The target is a bacterial Rrf2 family transcriptional regulator.

Target sequence: MVLRPTHSWRADDMLTTTSEYAIRAVGFLAVYGNGELLKSGDISDSTGIPKRFLQKILNTLKNDGIIDTARGKTGGFRLARQPDDITLFEVINCFEDLNRHAHCPMGAKDCGENKGSTCPMHEQWSATRTSYMSFLRKTTFASFTEENLPFSFHH

Starting minibinder: SSDEDKRNMRSMITMMKRMMAQFFKKNDPKVAERASRLFSRLEERLKQAKSEQEAFRVFFKALRAFHRLKRRAEAAAGDDDDDDDEDDG

In silico complex, binder last:
Amino acid sequence: MVLRPTHSWRADDMLTTTSEYAIRAVGFLAVYGNGELLKSGDISDSTGIPKRFLQKILNTLKNDGIIDTARGKTGGFRLARQPDDITLFEVINCFEDLNRHAHCPMGAKDCGENKGSTCPMHEQWSATRTSYMSFLRKTTFASFTEENLPFSFHH
Amino acid sequence: SSDEDKRNMRSMITMMKRMMAQFFKKNDPKVAERASRLFSRLEERLKQAKSEQEAFRVFFKALRAFHRLKRRAEAAAGDDDDDDDEDDG
Repeated sequence: MVLRPTHSWRADDMLTTTSEYAIRAVGFLAVYGNGELLKSGDISDSTGIPKRFLQKILNTLKNDGIIDTARGKTGGFRLARQPDDITLFEVINCFEDLNRHAHCPMGAKDCGENKGSTCPMHEQWSATRTSYMSFLRKTTFASFTEENLPFSFHH
Repeated sequence: SSDEDKRNMRSMITMMKRMMAQFFKKNDPKVAERASRLFSRLEERLKQAKSEQEAFRVFFKALRAFHRLKRRAEAAAGDDDDDDDEDDG
């Protein structure tokens, strides 16, 4: 029996599925690419990203200068910059506006921002969000290894 | 600082623990106890984290558990506004 995740529960609520897939693709290229072109099929198989979805992600990353491409039989995809020159922030920011705030863990209805008072978590959440954004801005893809990649391959 | 970041994340895990324990203590005390043990374990792992990457990984694991428990609590309570007509059962 195949377990199906509910669409209302994500690995973290800070990131969309597209951003998670983008981190997987760039992380895979950083760890396994070794500066060489990899085919989209190999990326899709290893990361679990559906091939059609991956193509859209890679095109966006190319347009933002994160990925290089080449066509033809020997073509494929590779990082356009060294892994230590590519941040988590800039990869995620290709697909969402991180400068707009993510939702409070309690959800908008329970957070007092719109009600003139704050929930018990408001100050800690604000500080944690700021710290997370700082982490994303300073963390590069050079920090990834085979052991800490942000995905598991499953069939 | 890194220490301040870990303190903030740990404080949030502590708050998540208190909220889930309080919510489930009347309705499902076994879930409350299991939640308390889980968040206490995650608090300790966060304190022992040796890198920011590890600290955030632990924190997001806590956040996922919190959202799962919150959905369970909301389903058990029937607290959607559209099902608030209590008398028509």

Every structure and every change in binding described here is computed, and none is measured.

We begin with the variant carrying F59S and K70F. The predicted verdict is an impaired binder. In the binder's third helix, Phe59 packs on the target's Thr128, while Lys70 hydrogen-bonds to the backbone of Met106 and forms a salt bridge with Asp110. Serine makes no lasting contact, and phenylalanine trades the polar links for packing on Trp125 in a different pose. Either loss could be responsible, and the starting design remains the incumbent.

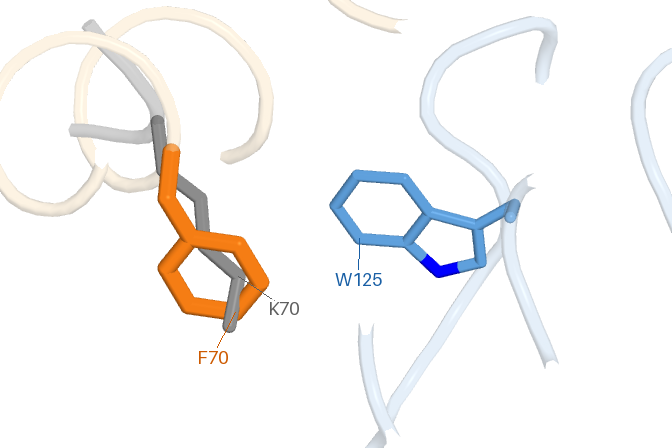
K70F beside the target's Trp125, with the old binder laid onto the new pose; in close-ups the old side chain is gray, the new one orange and target residues blue. Dashes in these pictures mark polar contacts in a single prediction; the discussion ignores those that don't recur across predictions.

For S11Y, M15V, M16Y and R64W together, the model reports greatly impaired binding. In the incumbent's first helix, Ser11 grazes the target's Gln124, Met15 lies against Pro120, Met121 and Gln124, and Met16 against Met121. Binder Arg64 rests on Trp9. The variant cannot be placed reliably, so we have no new contacts to help divide the blame.

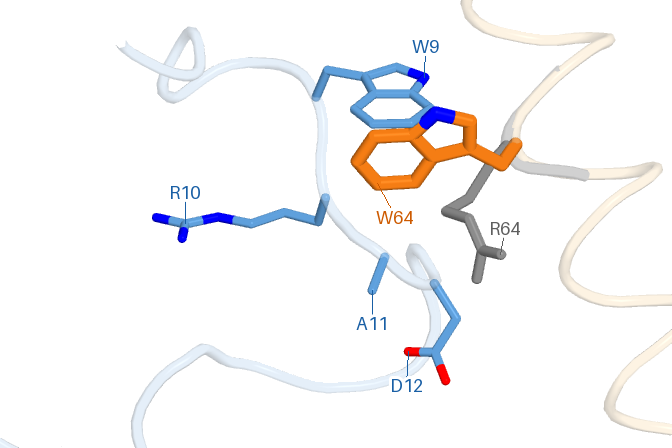
R64W laid onto the earlier pose, near target Trp9, Arg10, Ala11 and Asp12.

As for M9G, E52R, F56I and R64D, the binder ends up with far worse predicted binding and no dependable pose. Isoleucine removes the ring that Phe56 sets against the target's Ser131, Tyr132 and Phe135. Two charges are reversed, beside the target's Phe135 and Trp9, and glycine may loosen the first helix near Thr128. Any of these could contribute.

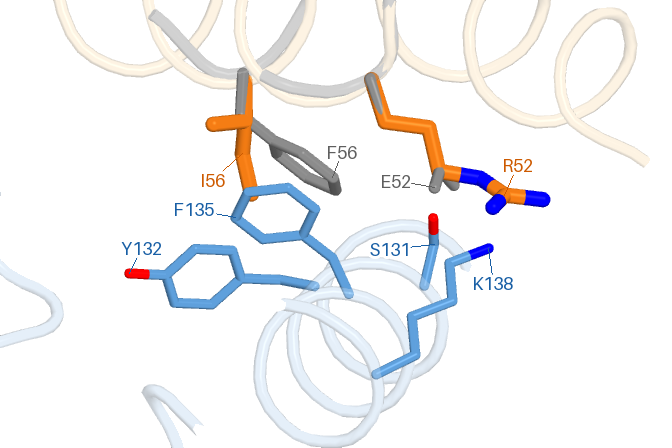
F56I and E52R laid onto the earlier pose, with target Ser131, Tyr132, Phe135 and Lys138.

The variant with N8Y, F56Y, H67I and R68V shows much poorer binding in the prediction. Again the pose is unresolved. Binder Asn8 only brushes the target, His67 packs on its Pro105, and Arg68 has no steady partner. Perhaps the site around binder Phe56 cannot accommodate an added hydroxyl, but that edit is not tested alone.

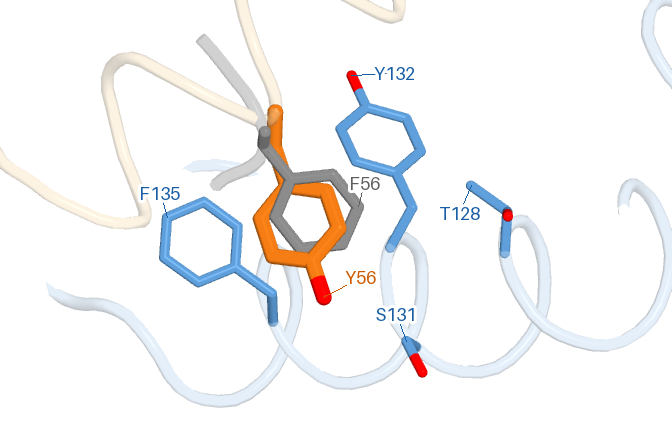
F56Y among target Thr128, Ser131, Tyr132 and Phe135.

The M12W variant seems, by computation, to bind far less strongly than the incumbent. Binder Met12 nestles among the target's Met121, Gln124, Trp125 and Thr128, and this edit alone leaves no trustworthy pose. I infer that the site suits a slender, flexible side chain and cannot fit a rigid double ring.

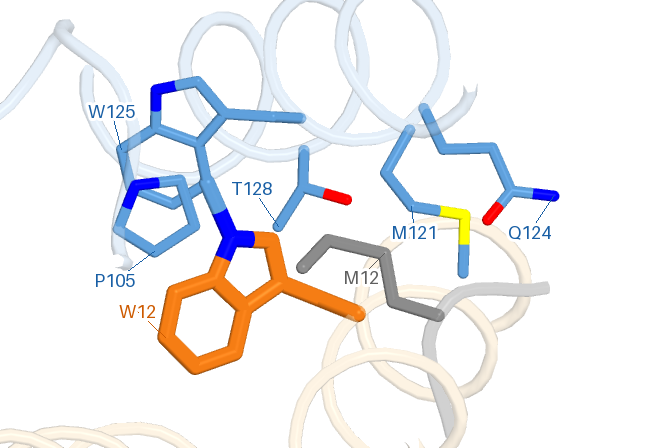
M12W with target Pro105, Met121, Gln124, Trp125 and Thr128.

Per the model, R64W on its own probably impairs recognition severely. Binder Arg64 lies against the target's Trp9, an arrangement that suits arginine's flat, charged tip. With tryptophan there, no convincing pose emerges, suggesting that hydrophobic bulk is no substitute. This edit could by itself account for the earlier variant that contained it.

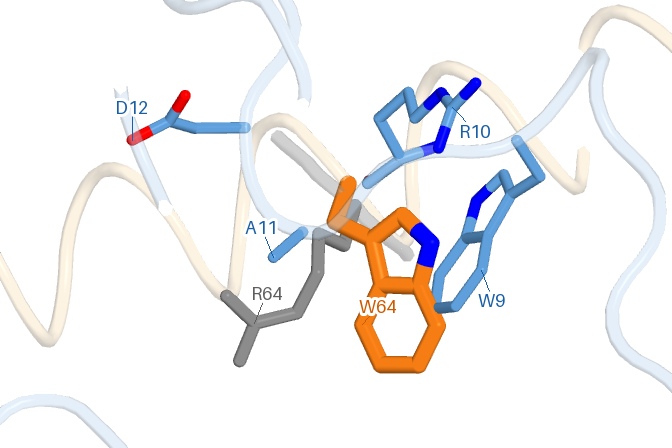
R64W alone, laid onto the earlier pose beside target Trp9, Arg10, Ala11 and Asp12.

Next comes E52L with R68Y, and the predicted verdict is an equivalent binder. Leucine packs on the target's Phe135 just as glutamate does, and tyrosine adds a contact with Trp9. The extra packing brings no evident benefit, so we keep the incumbent.

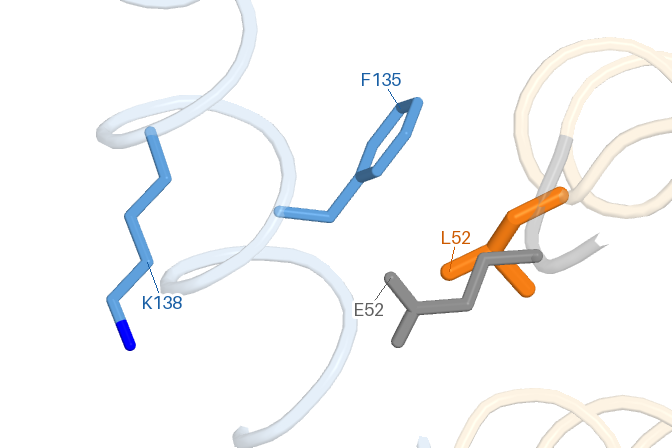
E52L next to target Phe135 and Lys138.

Given M12H, M16F, F56I and R68I, the model returns sharply impaired binding. Rings replace the binder methionines that meet the target's Met121, and position 56 loses its ring beside Tyr132 and Phe135. Without a credible pose we cannot separate these effects, though the result fits a dislike of rings at binder position 12.

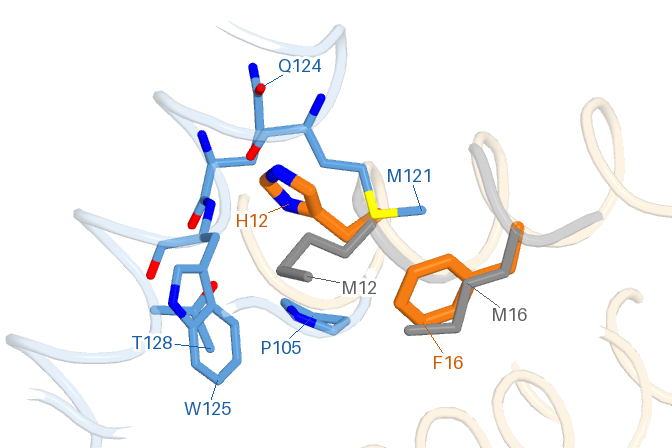
M12H and M16F laid onto the earlier pose, with target Pro105, Met121, Gln124, Trp125 and Thr128.

With M16F, E52Y, Q53Y and R64E, the binder ends up binding worse in the model. The pose shifts. Binder Phe16 adds the target's Pro105 to its Met121 contact, and Tyr52 stays on Phe135. Where Gln53 hardly reaches the target, Tyr53 packs on Ile23, Leu88, Phe135 and Pro150. But binder Glu64 gives up Trp9 and sits near the target's Glu96, and that repulsion may outweigh the new packing.

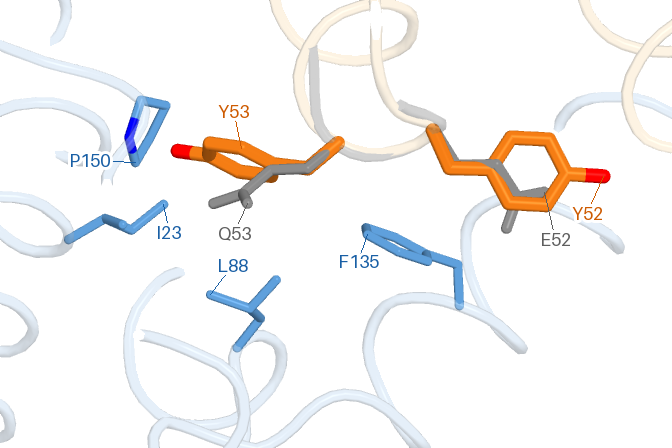
Q53Y and E52Y with target Ile23, Leu88, Phe135 and Pro150, the old binder laid onto the new pose.

The M12Y and M15L variant shows far poorer predicted binding. Both methionines normally cover the target's Met121 and Gln124, and their replacement leaves the placement uncertain. Given what tryptophan does alone, I suspect the ring at binder position 12, although leucine may share the blame.

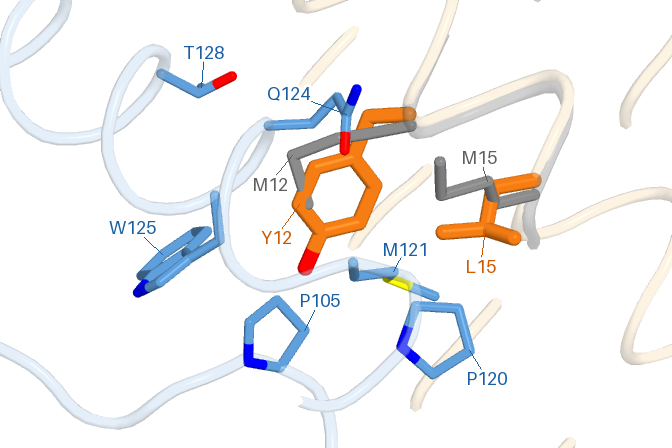
M12Y and M15L laid onto the earlier pose, with target Pro105, Pro120, Met121, Gln124, Trp125 and Thr128.

It seems from the model that the Q53F and K61R variant binds more strongly than the incumbent. In a shifted pose, binder Phe53 reaches the target's Ile23, Leu88, Phe135 and Pro150, the same hydrophobic patch that tyrosine finds. Position 61 has no steady contact before or after, so the ring is the likelier cause, though it is not isolated. Both edits carry forward in the new incumbent.

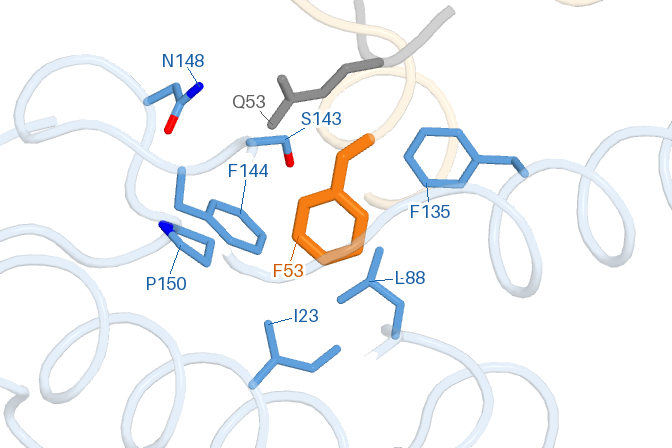
Q53F near target Ile23, Leu88, Phe135, Phe144 and Pro150.

Per the model, M19L with D87T probably weakens recognition. Binder Met19 packs on the target's Met106 and Met121, whereas the shorter, branched leucine only skims them. The pose shifts, and binder Asn8, Met9 and His67 lose contacts too. Position 87, in the binder's tail, has no steady partner either way, so insufficient reach at 19 is a plausible explanation.

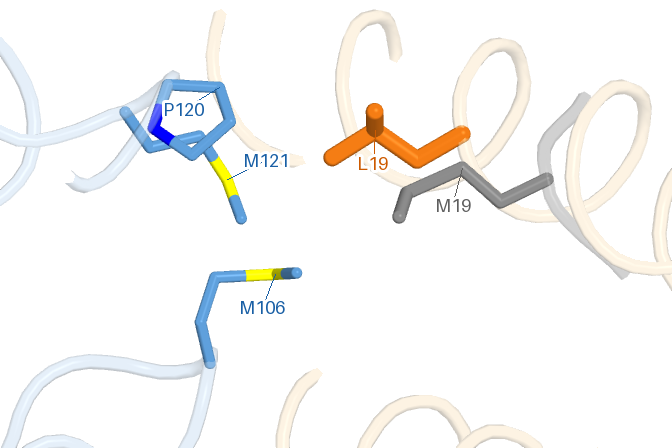
M19L beside target Met106, Pro120 and Met121.

Now take M19R, where the predicted verdict is an improved binder. Arginine keeps the packing on the target's Met106 but lets go of Met121. As the pose adjusts, binder Arg57 meets the target's Leu15, and Lys70 takes over from His67 in hydrogen-bonding to the backbone of Pro105. A long side chain with a polar tip apparently suits this spot, and this variant becomes the incumbent.

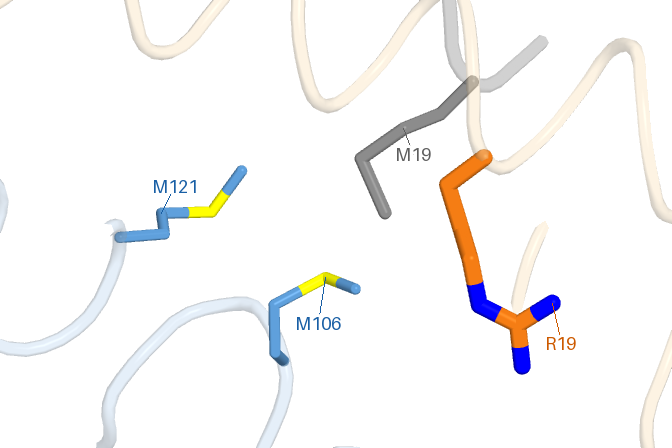
M19R beside target Met106 and Met121.

The model's answer for D5V with M16Q is essentially unaltered binding. Binder Val5 replaces a hydrogen bond to the target's Ser131 with packing. Gln16 bonds to the backbone of Pro105, where methionine only grazes Met121, but in the shifted pose binder Lys70 loses its own bond to Pro105 and Leu63 leaves Trp125. Gains and losses may cancel, and the incumbent stays.

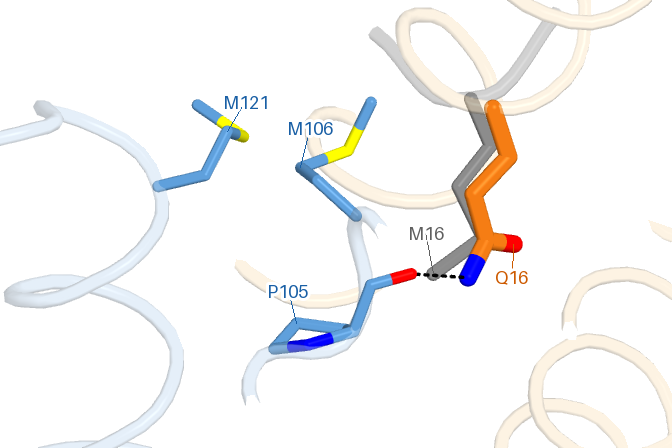
M16Q with target Pro105, Met106 and Met121.

As for M15Y, S51Q, H67Q and G89Q, the binder ends up with better predicted binding. Met15 by now packs only on the target's Met121, whereas tyrosine's broad ring spreads over Met106, Cys119, Pro120 and Met121. Gln67 turns a glancing contact into a hydrogen bond with the backbone of Pro105. Binder Gln51 merely brushes Asn148, and Gln89 has no steady contact. Binder Met12 and Met16 gain Met106, while Ser11, Arg19 and Phe59 lose contacts. Tyr15 and Gln67 look the likeliest contributors, but all four edits enter the incumbent together.

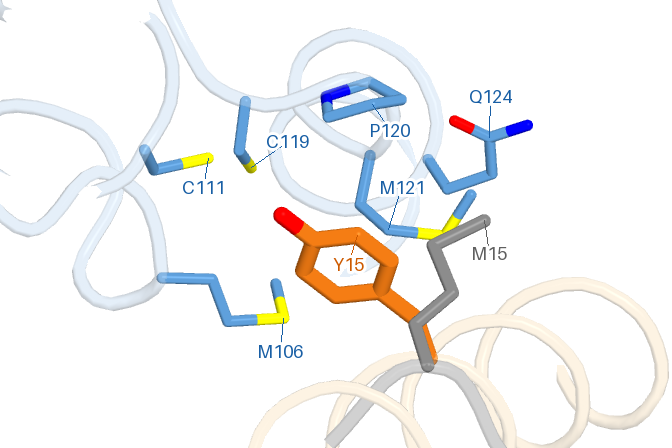
M15Y with target Met106, Cys111, Cys119, Pro120, Met121 and Gln124.

The M9I and K70L variant shows poorer computed binding. Isoleucine preserves methionine's packing on the target's Thr128. Leucine, however, loses both lysine's hydrogen bond to the backbone of Pro105 and its packing on Ala108, and binder Phe60 and Arg64 also give up contacts. Like the earlier phenylalanine, this suggests that binder position 70 needs a hydrogen-bond donor.

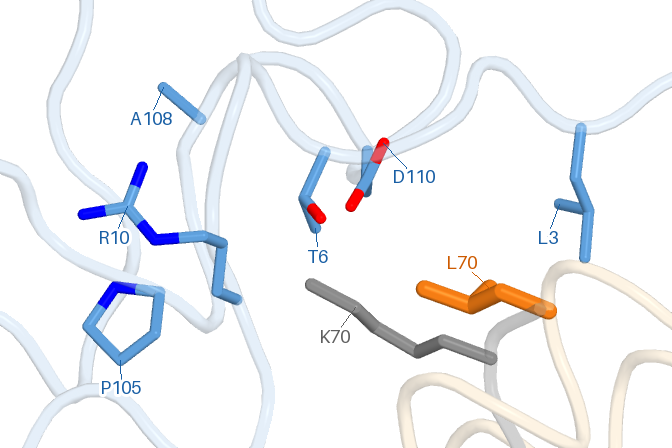
K70L near target Arg10, Pro105, Ala108 and Asp110.

The variant with M12L and D87H appears, in the model, to bind less strongly than the incumbent. Leucine retains most of methionine's neighbors but misses the target's Thr128. Binder Phe59 picks up that contact, yet Tyr15, Arg57 and Arg64 lose some of theirs. Since position 87 still has no steady partner, I infer that even a similarly sized side chain fits position 12 less well than unbranched methionine.

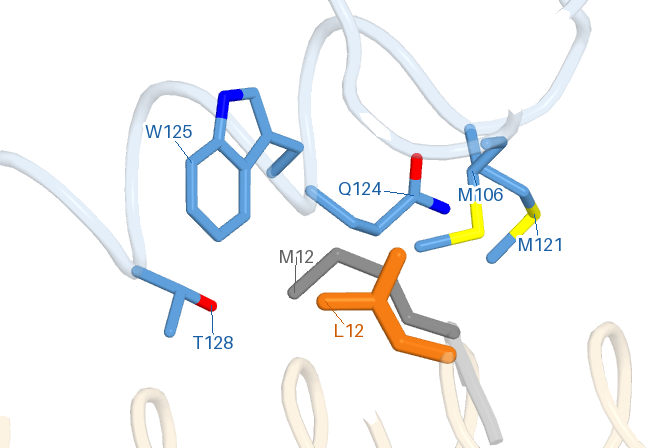
M12L among target Met106, Met121, Gln124, Trp125 and Thr128.

The best design overall therefore carries M15Y, M19R, S51Q, Q53F, K61R, H67Q and G89Q. It is predicted to bind far better than the start, with a confidently modelled interface.

Its sequence is: SSDEDKRNMRSMITYMKRRMAQFFKKNDPKVAERASRLFSRLEERLKQAKQEFEAFRVFFRALRAFQRLKRRAEAAAGDDDDDDDEDDQ

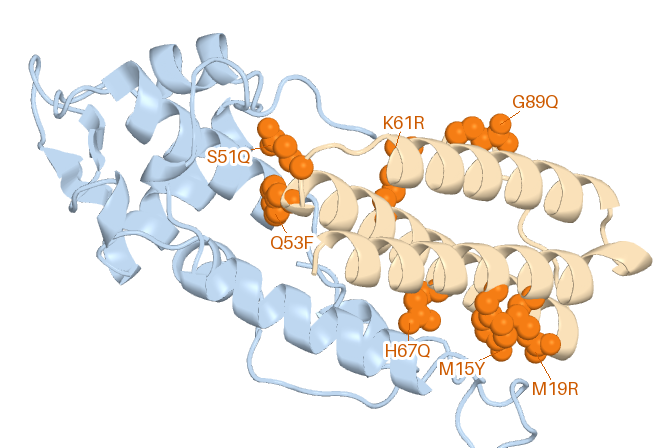
The whole final complex, with the target pale blue, the binder pale orange and side chains that differ from the start as orange spheres.

So what does this target want? The predictions favor a hydrophobic center built from the binder's first and third helices. Keep flexible Met12 against the target's Met106, Met121, Gln124, Trp125 and Thr128, with a broad ring at binder position 15 over the neighboring loop. Along the third helix they favor aromatic side chains: Phe53 on the target's Leu15, Ile23, Leu88 and Phe135, Phe56 beside Tyr132, and Phe59 and Phe60 on Trp125.

Around that center, they favor long polar side chains. In the best design, binder Arg19 pairs with the target's Asp110 and Arg57 with Glu20. Binder Arg64 bonds to the backbone of Met14 and Leu15, and Gln67 and Lys70 to that of Pro105.

The predictions argue most clearly against tryptophan at binder positions 12 and 64. From edits made in combination, they also caution against other rings or leucine at 12, leucine at 19, replacing Phe56, acids at 64 and hydrophobic replacements for Lys70.